Scientist: The target is a dTTP/UTP pyrophosphatase from Bacteroidota, and the site is a patch of helices and loops in its C-terminal half.

Target sequence: MTSLKLILGSGSPRRRQLLTDMGLQFDIRVSDADESAPATLSPAETVEWVAKSKANALRNSLAEGELLLTADTEVWQDNHRFGKPKNARAAREMLEKLSGKSHQVISGFCLADKDHIRTYHVITNLRFKELSEDEISFYINTFEPFDKAGAYGIQEWIGMIGIEQMEGSYYNVVGLPTKEVWEALRAWPNEA

Starting minibinder: MSKLLKFFTEEELRALREGDENAQLILEYLERKAEDPSNYEQLKKFAKNWRAMRERGGGDADR

Here is the predicted structure of the unmutated complex.
Amino acid sequence: MTSLKLILGSGSPRRRQLLTDMGLQFDIRVSDADESAPATLSPAETVEWVAKSKANALRNSLAEGELLLTADTEVWQDNHRFGKPKNARAAREMLEKLSGKSHQVISGFCLADKDHIRTYHVITNLRFKELSEDEISFYINTFEPFDKAGAYGIQEWIGMIGIEQMEGSYYNVVGLPTKEVWEALRAWPNEA
Amino acid sequence: MSKLLKFFTEEELRALREGDENAQLILEYLERKAEDPSNYEQLKKFAKNWRAMRERGGGDADR
């Protein structure tokens, strides 16, 4: 593993927990970054752009020997980006569009030290069963998924009863493509 | 033993166990949540809403 000190540039409790479960040691350093991206970018380019923007916002704070990890995780169906629903009505509309259809969860992540910056993307393909009106209502009222892109979290009840097919990493859908992050950390220029 | 008895009757837990192919995953999820008291409000909400959905459907949750 790299000898650099890992800094997680994310306030996400899920990403913190995932890195901890991977057995990694790290500090947390968060800043406000503009998460907008040019509308002309593909989904993969969008998530890499956003992850890189977060990294650039923190890059001046990096000391020699520090390695920064930032990430962005988005839900896309066709060429439509699903954000976080503002309310129950928006959450229902998103789940109705995802119901019985396929979609993608796409993460971008960025590794940066004082000298290098690299971006990556990872795609997981998903398909929901046809969700009933009662199932959608139960999920929204019970879990209040207003802080989640696409109005759902795969590790919650809706993932247990609703995902028919998944191609790719489950952890990518939770919020971090852990295998790809692990491999990128191992390949990072090592200063033993 | 089962901390879920704080939120469900024994009959309701039996209905959850005898549900469908997802019953085991749902029960494991609920039991894990019940290990941490900070989740108790969420579990109360789950039980209330699940009970309401089950009663409205007249046993559809058992299929």

Colleague: Structures and binding outcomes here all come from computed models, not from measurement. The binder meets the site with its third and fourth helices. It has 63 residues, so any higher residue number belongs to the target.

Scientist: The first candidate has Lys45→Arg and Trp50→Phe. The binder's Lys45 touches the target's Thr142 and forms a salt bridge with Glu144, while Trp50 rests against Phe138. Does the pair hurt or help?

Colleague: It hurts predicted binding, and the binder has no reliable placement. Both replacements keep their chemical class, so shape may matter, but their effects can't be separated.

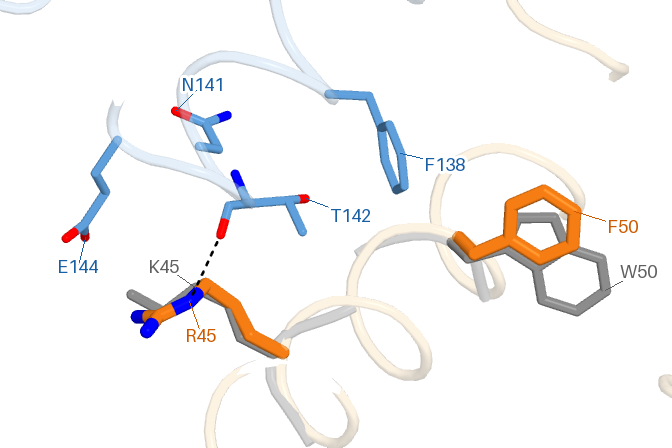
Lys45→Arg and Trp50→Phe near Phe138, Thr142 and Glu144, with old side chains gray, new ones orange and target residues blue. These views use one predicted model apiece and draw its polar contacts as dashes; the text counts only contacts that most of the models share.

Scientist: Gln42 hydrogen-bonds to the backbone of Thr142, and Phe46 nestles among Phe138, Thr142, Phe143 and Trp157. Do Gln42→Val and Phe46→Ala improve binding or spoil it?

Colleague: They spoil it badly in the prediction, leaving the arrangement uncertain. Valine's side chain cannot hydrogen-bond, and alanine would leave a gap among the target's aromatic rings. Either could be responsible.

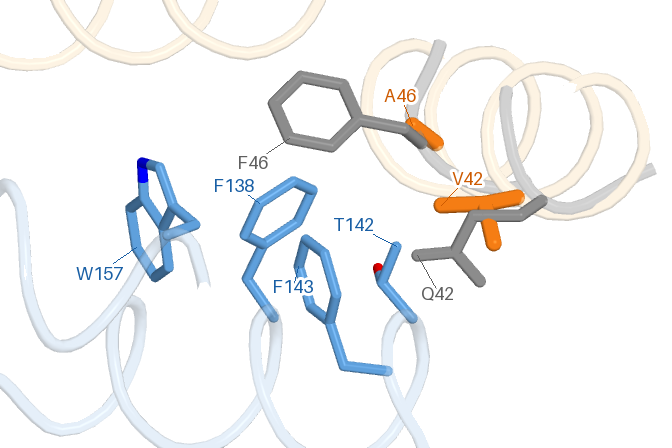
Phe46→Ala and Gln42→Val beside Phe138, Thr142, Phe143 and Trp157.

Scientist: Asn49 lies against Phe138 and hydrogen-bonds to Thr142. Does Asn49→Lys, with Phe46→Trp in that aromatic cluster, make a better binder?

Colleague: No, a far worse one is predicted, with no dependable docking. Tryptophan may crowd the cluster, and lysine may be too long for asparagine's hydrogen bond.

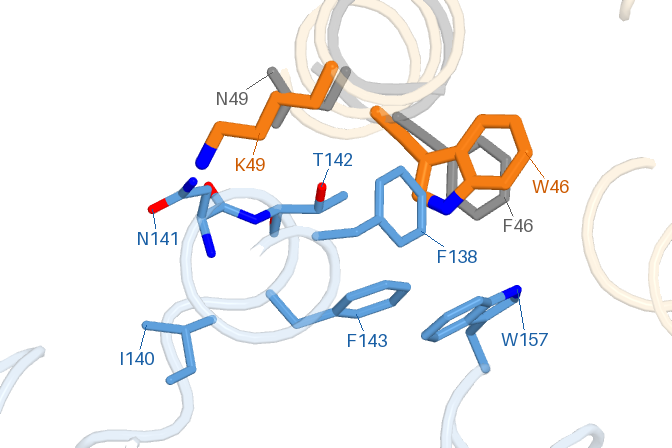
Phe46→Trp and Asn49→Lys overlaid on the parent's pose, near Phe138, Thr142, Phe143 and Trp157.

Scientist: Ile26 contacts Trp157 and Ile161. Is Ile26→Val likely to hurt when Asn49→Asp alters the link to Thr142?

Colleague: Yes, the pair is expected to hurt greatly, and the binding geometry is unresolved. Aspartate loses the amide's hydrogen-bond donor and puts charge beside Phe138, a plausible cost, though valine may contribute.

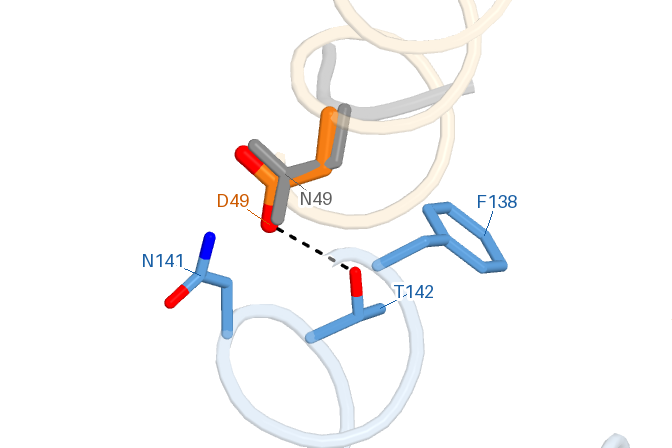
Asn49→Asp with Phe138, Asn141 and Thr142.

Scientist: Asn22 touches Ile161. How does Asn22→Pro, plus Lys45→Arg at the Glu144 salt bridge, compare with the parent sequence?

Colleague: Its predicted affinity falls short, again without a trustworthy placement. Proline could disturb the third helix. Arg45 appears in two weaker candidates, which is suggestive, but in neither is it alone.

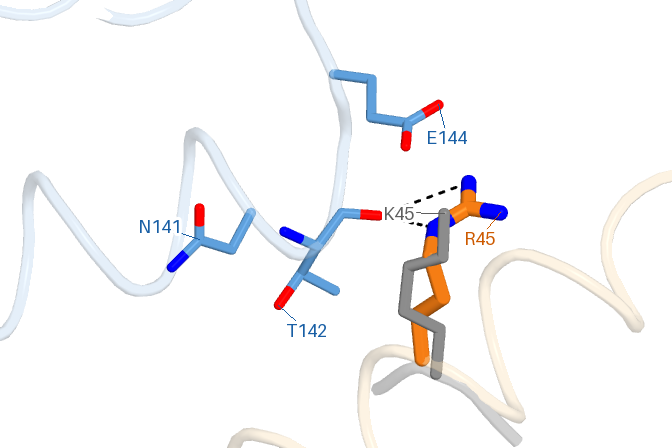
Lys45→Arg with Asn141, Thr142 and Glu144.

Scientist: Tyr29 sits against Phe143 and Met160. Does a candidate with only Tyr29→Trp bind less well?

Colleague: No, about as well in the model, so the parent sequence stays. Trp29 keeps both neighbours, suggesting room for a larger ring, while Gln42 loses its bond to the Thr142 backbone.

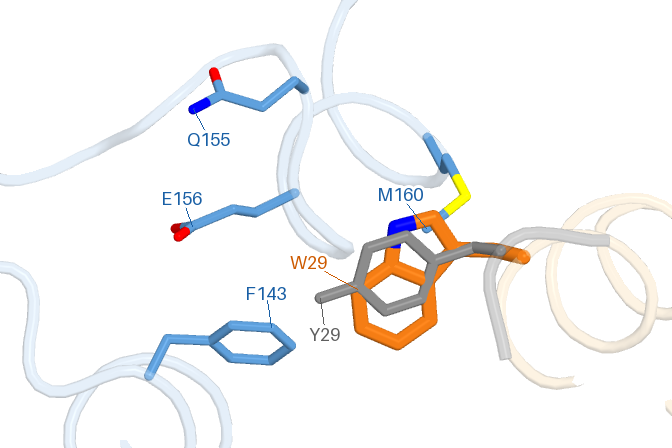
Tyr29→Trp among Phe143, Gln155, Glu156 and Met160.

Scientist: Leu25 also leans on Met160. Does Leu25→Glu together with Tyr29→Trp help or hurt?

Colleague: It helps predicted binding, and both enter the parent sequence. Glu25 still touches Met160, Trp29 keeps its partners, and the Gln42 bond is again absent. Since Trp29 alone changes little, glutamate seems to make the difference here, though its contacts don't show why.

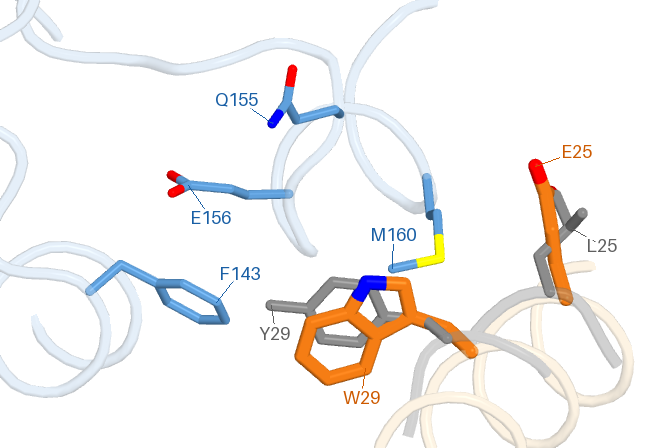
Tyr29→Trp and Leu25→Glu near Phe143, Gln155, Glu156 and Met160.

Scientist: In this parent, Glu25 meets Met160 and Arg56 forms a salt bridge with Asp134. What do Glu25→Thr and Arg56→Met do to binding?

Colleague: They tend to spoil it in the model. Thr25 still reaches Met160, but Met56 makes no lasting contact. The lost charge pair is a likely cost, although threonine may share the blame.

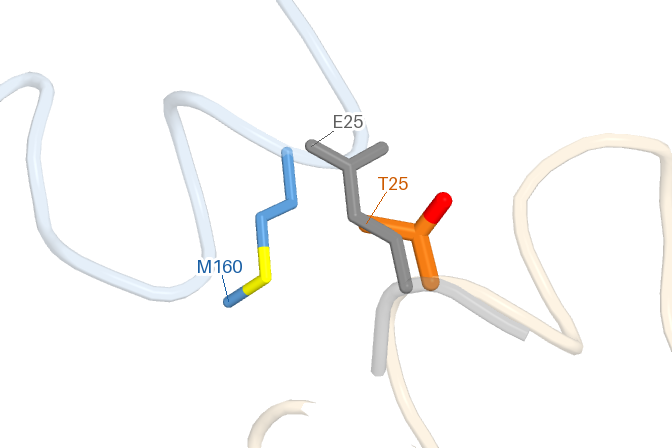
Glu25→Thr beside Met160.

Scientist: Met53 lies against Asp134 and Phe138. Does Met53→His make a better binder?

Colleague: No, predicted binding is much worse and the placement becomes doubtful. A flexible, nonpolar chain probably fits beside Phe138 better than a rigid ring.

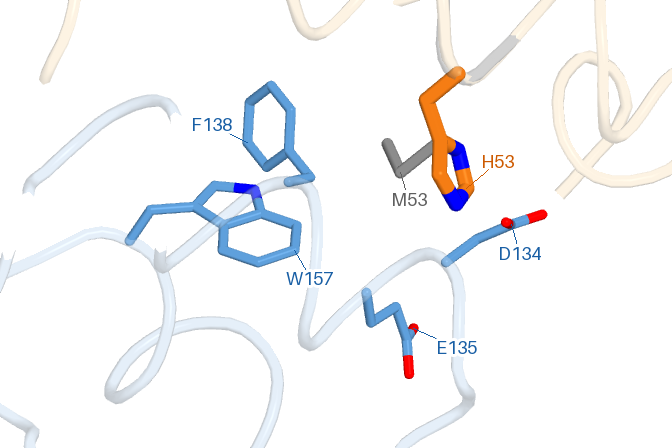
Met53→His overlaid on the parent's pose, near Asp134, Glu135, Phe138 and Trp157.

Scientist: Is the interaction likely to suffer from Asn22→Ile, at the Ile161 contact, with Phe46→Asp in the aromatic cluster?

Colleague: Yes, severely according to the prediction, which settles on no clear arrangement. Burying a carboxylate among aromatic rings should be costly, but Ile22 may also matter.

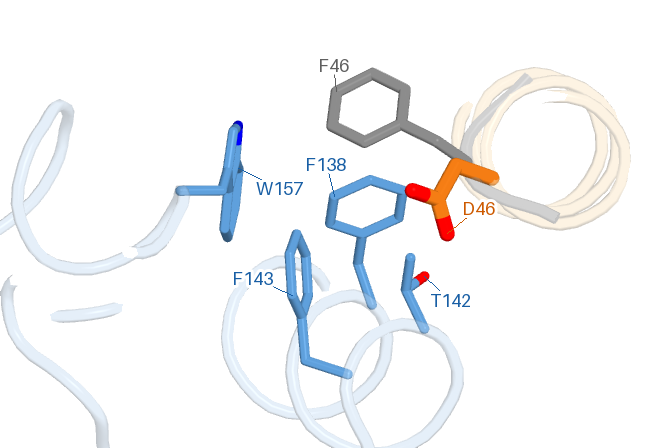
Phe46→Asp overlaid on the parent's pose, among Phe138, Thr142, Phe143 and Trp157.

Scientist: Lys45→Tyr replaces the partner of Glu144, and Met53→Phe the neighbour of Asp134 and Phe138. How does that candidate compare?

Colleague: It falls far short in predicted affinity, and its docking is unreliable. Tyrosine cannot make the salt bridge, and phenylalanine, like histidine, may be too rigid at 53.

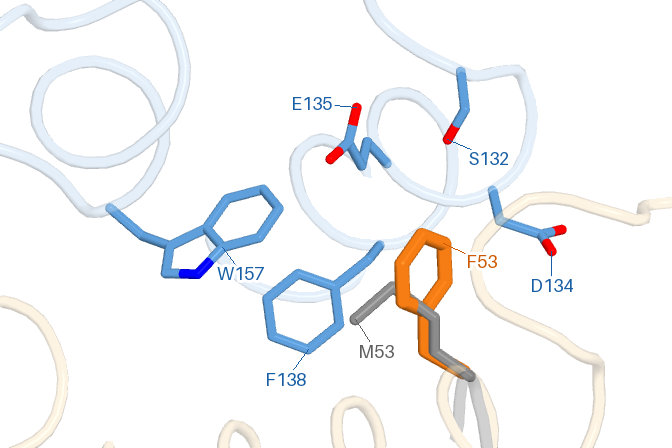
Met53→Phe overlaid on the parent's pose, near Asp134, Glu135, Phe138 and Trp157.

Scientist: Ile26 touches Trp157 and Ile161, while Gly57 has no stable contact. With Ile26→Thr and Gly57→Arg, is binding weaker?

Colleague: No, it is predicted to be stronger, and both are carried forward. Thr26 stays against Trp157 and hydrogen-bonds to it, while Arg57 grazes Asp134. The binder's Glu21 gains a salt bridge with Lys129 but nears the like-charged Glu135. Asn22 gains a hydrogen bond to Lys129, and Met53 leaves Asp134. The added polar bonds may explain the gain, but neither replacement can take sole credit.

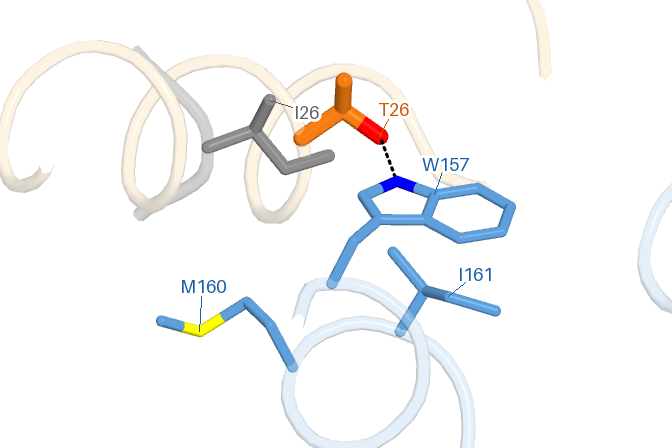
Ile26→Thr with Trp157, Met160 and Ile161.

Scientist: Trp50 rests against Phe138. Does Trp50→Tyr help or hurt?

Colleague: It hurts modelled binding greatly. Tyr50 still touches Phe138, so the contacts don't explain the drop. Tryptophan's broader ring may matter, which would also fit the earlier Phe50 candidate.

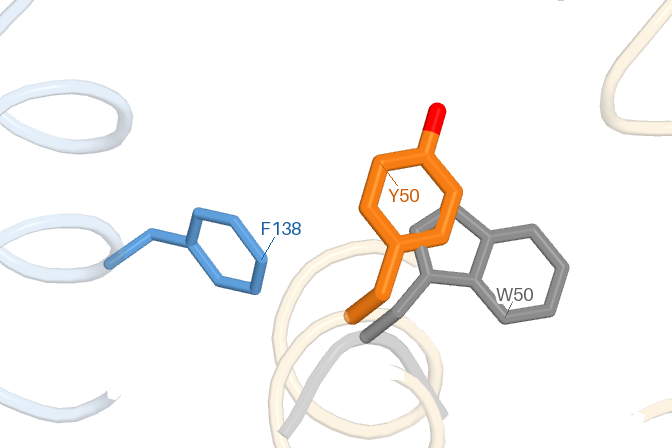
Trp50→Tyr beside Phe138.

Scientist: Glu21 pairs with Lys129 near Glu135, and Asn22 now hydrogen-bonds to both while touching Ile161. Do Glu21→Tyr and Asn22→Gly improve binding or spoil it?

Colleague: They are predicted to spoil it badly. Tyr21 lies against Lys129 without a salt bridge, and Gly22 only brushes Ile161. Met53 regains Asp134, but Gln42's backbone bond, present in this parent, disappears. Losing those polar links probably outweighs any relief from repulsion.

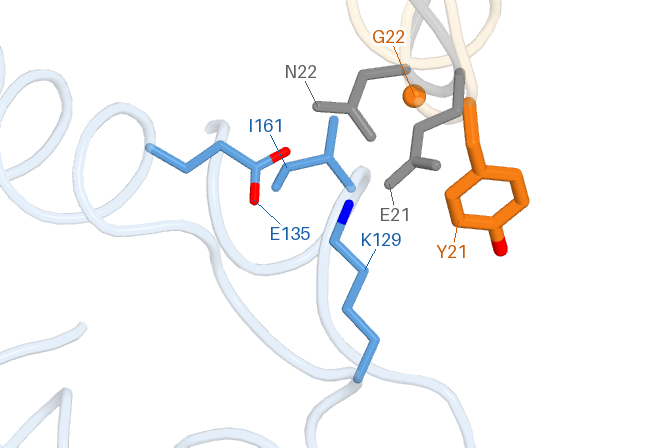
Asn22→Gly and Glu21→Tyr near Lys129, Glu135 and Ile161.

Scientist: Lys45 still touches Thr142 and pairs with Glu144. Does Lys45→Glu make a better binder?

Colleague: No, a much worse one by prediction. Glu45 hardly reaches Thr142, and both the salt bridge and Gln42's bond are gone. Repulsion from Glu144 is a likely cause, though the arginine candidates suggest positive charge alone may not suffice.

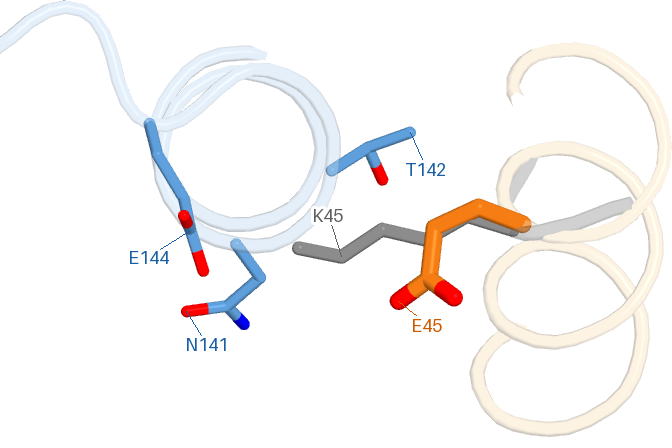
Lys45→Glu with Asn141, Thr142 and Glu144.

Scientist: Glu25 now contacts both Met160 and Ile161. Is Glu25→Leu likely to hurt?

Colleague: No, it is expected to help, and it is kept. Leu25 touches the same two nonpolar residues, which should suit leucine. Yet glutamate is favored in the earlier parent, so the preference seems to depend on context, perhaps on Thr26 no longer covering Ile161.

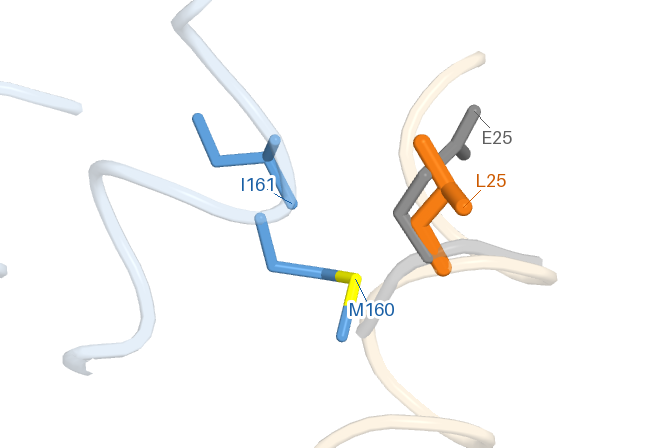
Glu25→Leu beside Met160 and Ile161.

Scientist: Which design is best overall?

Colleague: That last candidate, which differs from the start by Ile26→Thr, Tyr29→Trp and Gly57→Arg. It is predicted to bind far better, with a confidently modelled interface.

Final sequence: MSKLLKFFTEEELRALREGDENAQLTLEWLERKAEDPSNYEQLKKFAKNWRAMRERRGGDADR

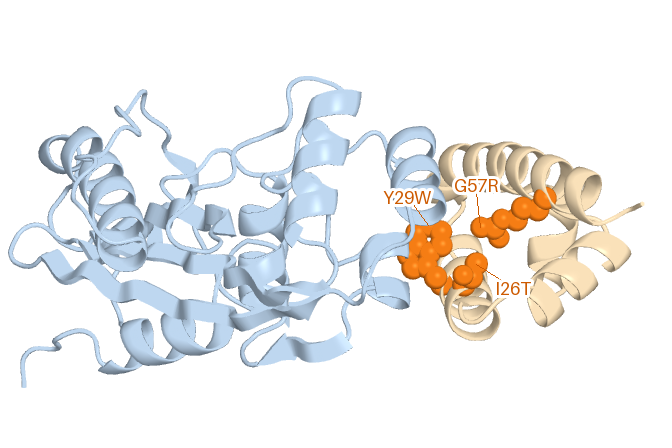
The final complex, with the target pale blue, the binder pale orange and side chains that differ from the start as orange spheres.

Scientist: So what does this target want from a binder?

Colleague: The predictions favor a nonpolar centre with well-placed polar partners. The binder's Phe46 sits among the target's Phe138, Phe143 and Trp157, while Trp50 and flexible Met53 cover Phe138. Leu25 meets Met160 and Ile161. Position 29 takes a large aromatic, with Trp29 spanning Phe143, Glu156, Trp157 and Met160 and bonding to the Gln155 backbone.

Hydrogen bonds run from Thr26 to Trp157, from Asn22 to Lys129 and Glu135, and from Gln42 and Asn49 to Thr142. Positive side chains answer the target's acids: Lys45 pairs with Glu144, and Arg56 and Arg57 with Asp134.

Single replacements argue most clearly against glutamate at 45, tyrosine at 50 and histidine at 53. Paired ones also discourage changing the size or charge of Phe46, or replacing Asn22 or Asn49.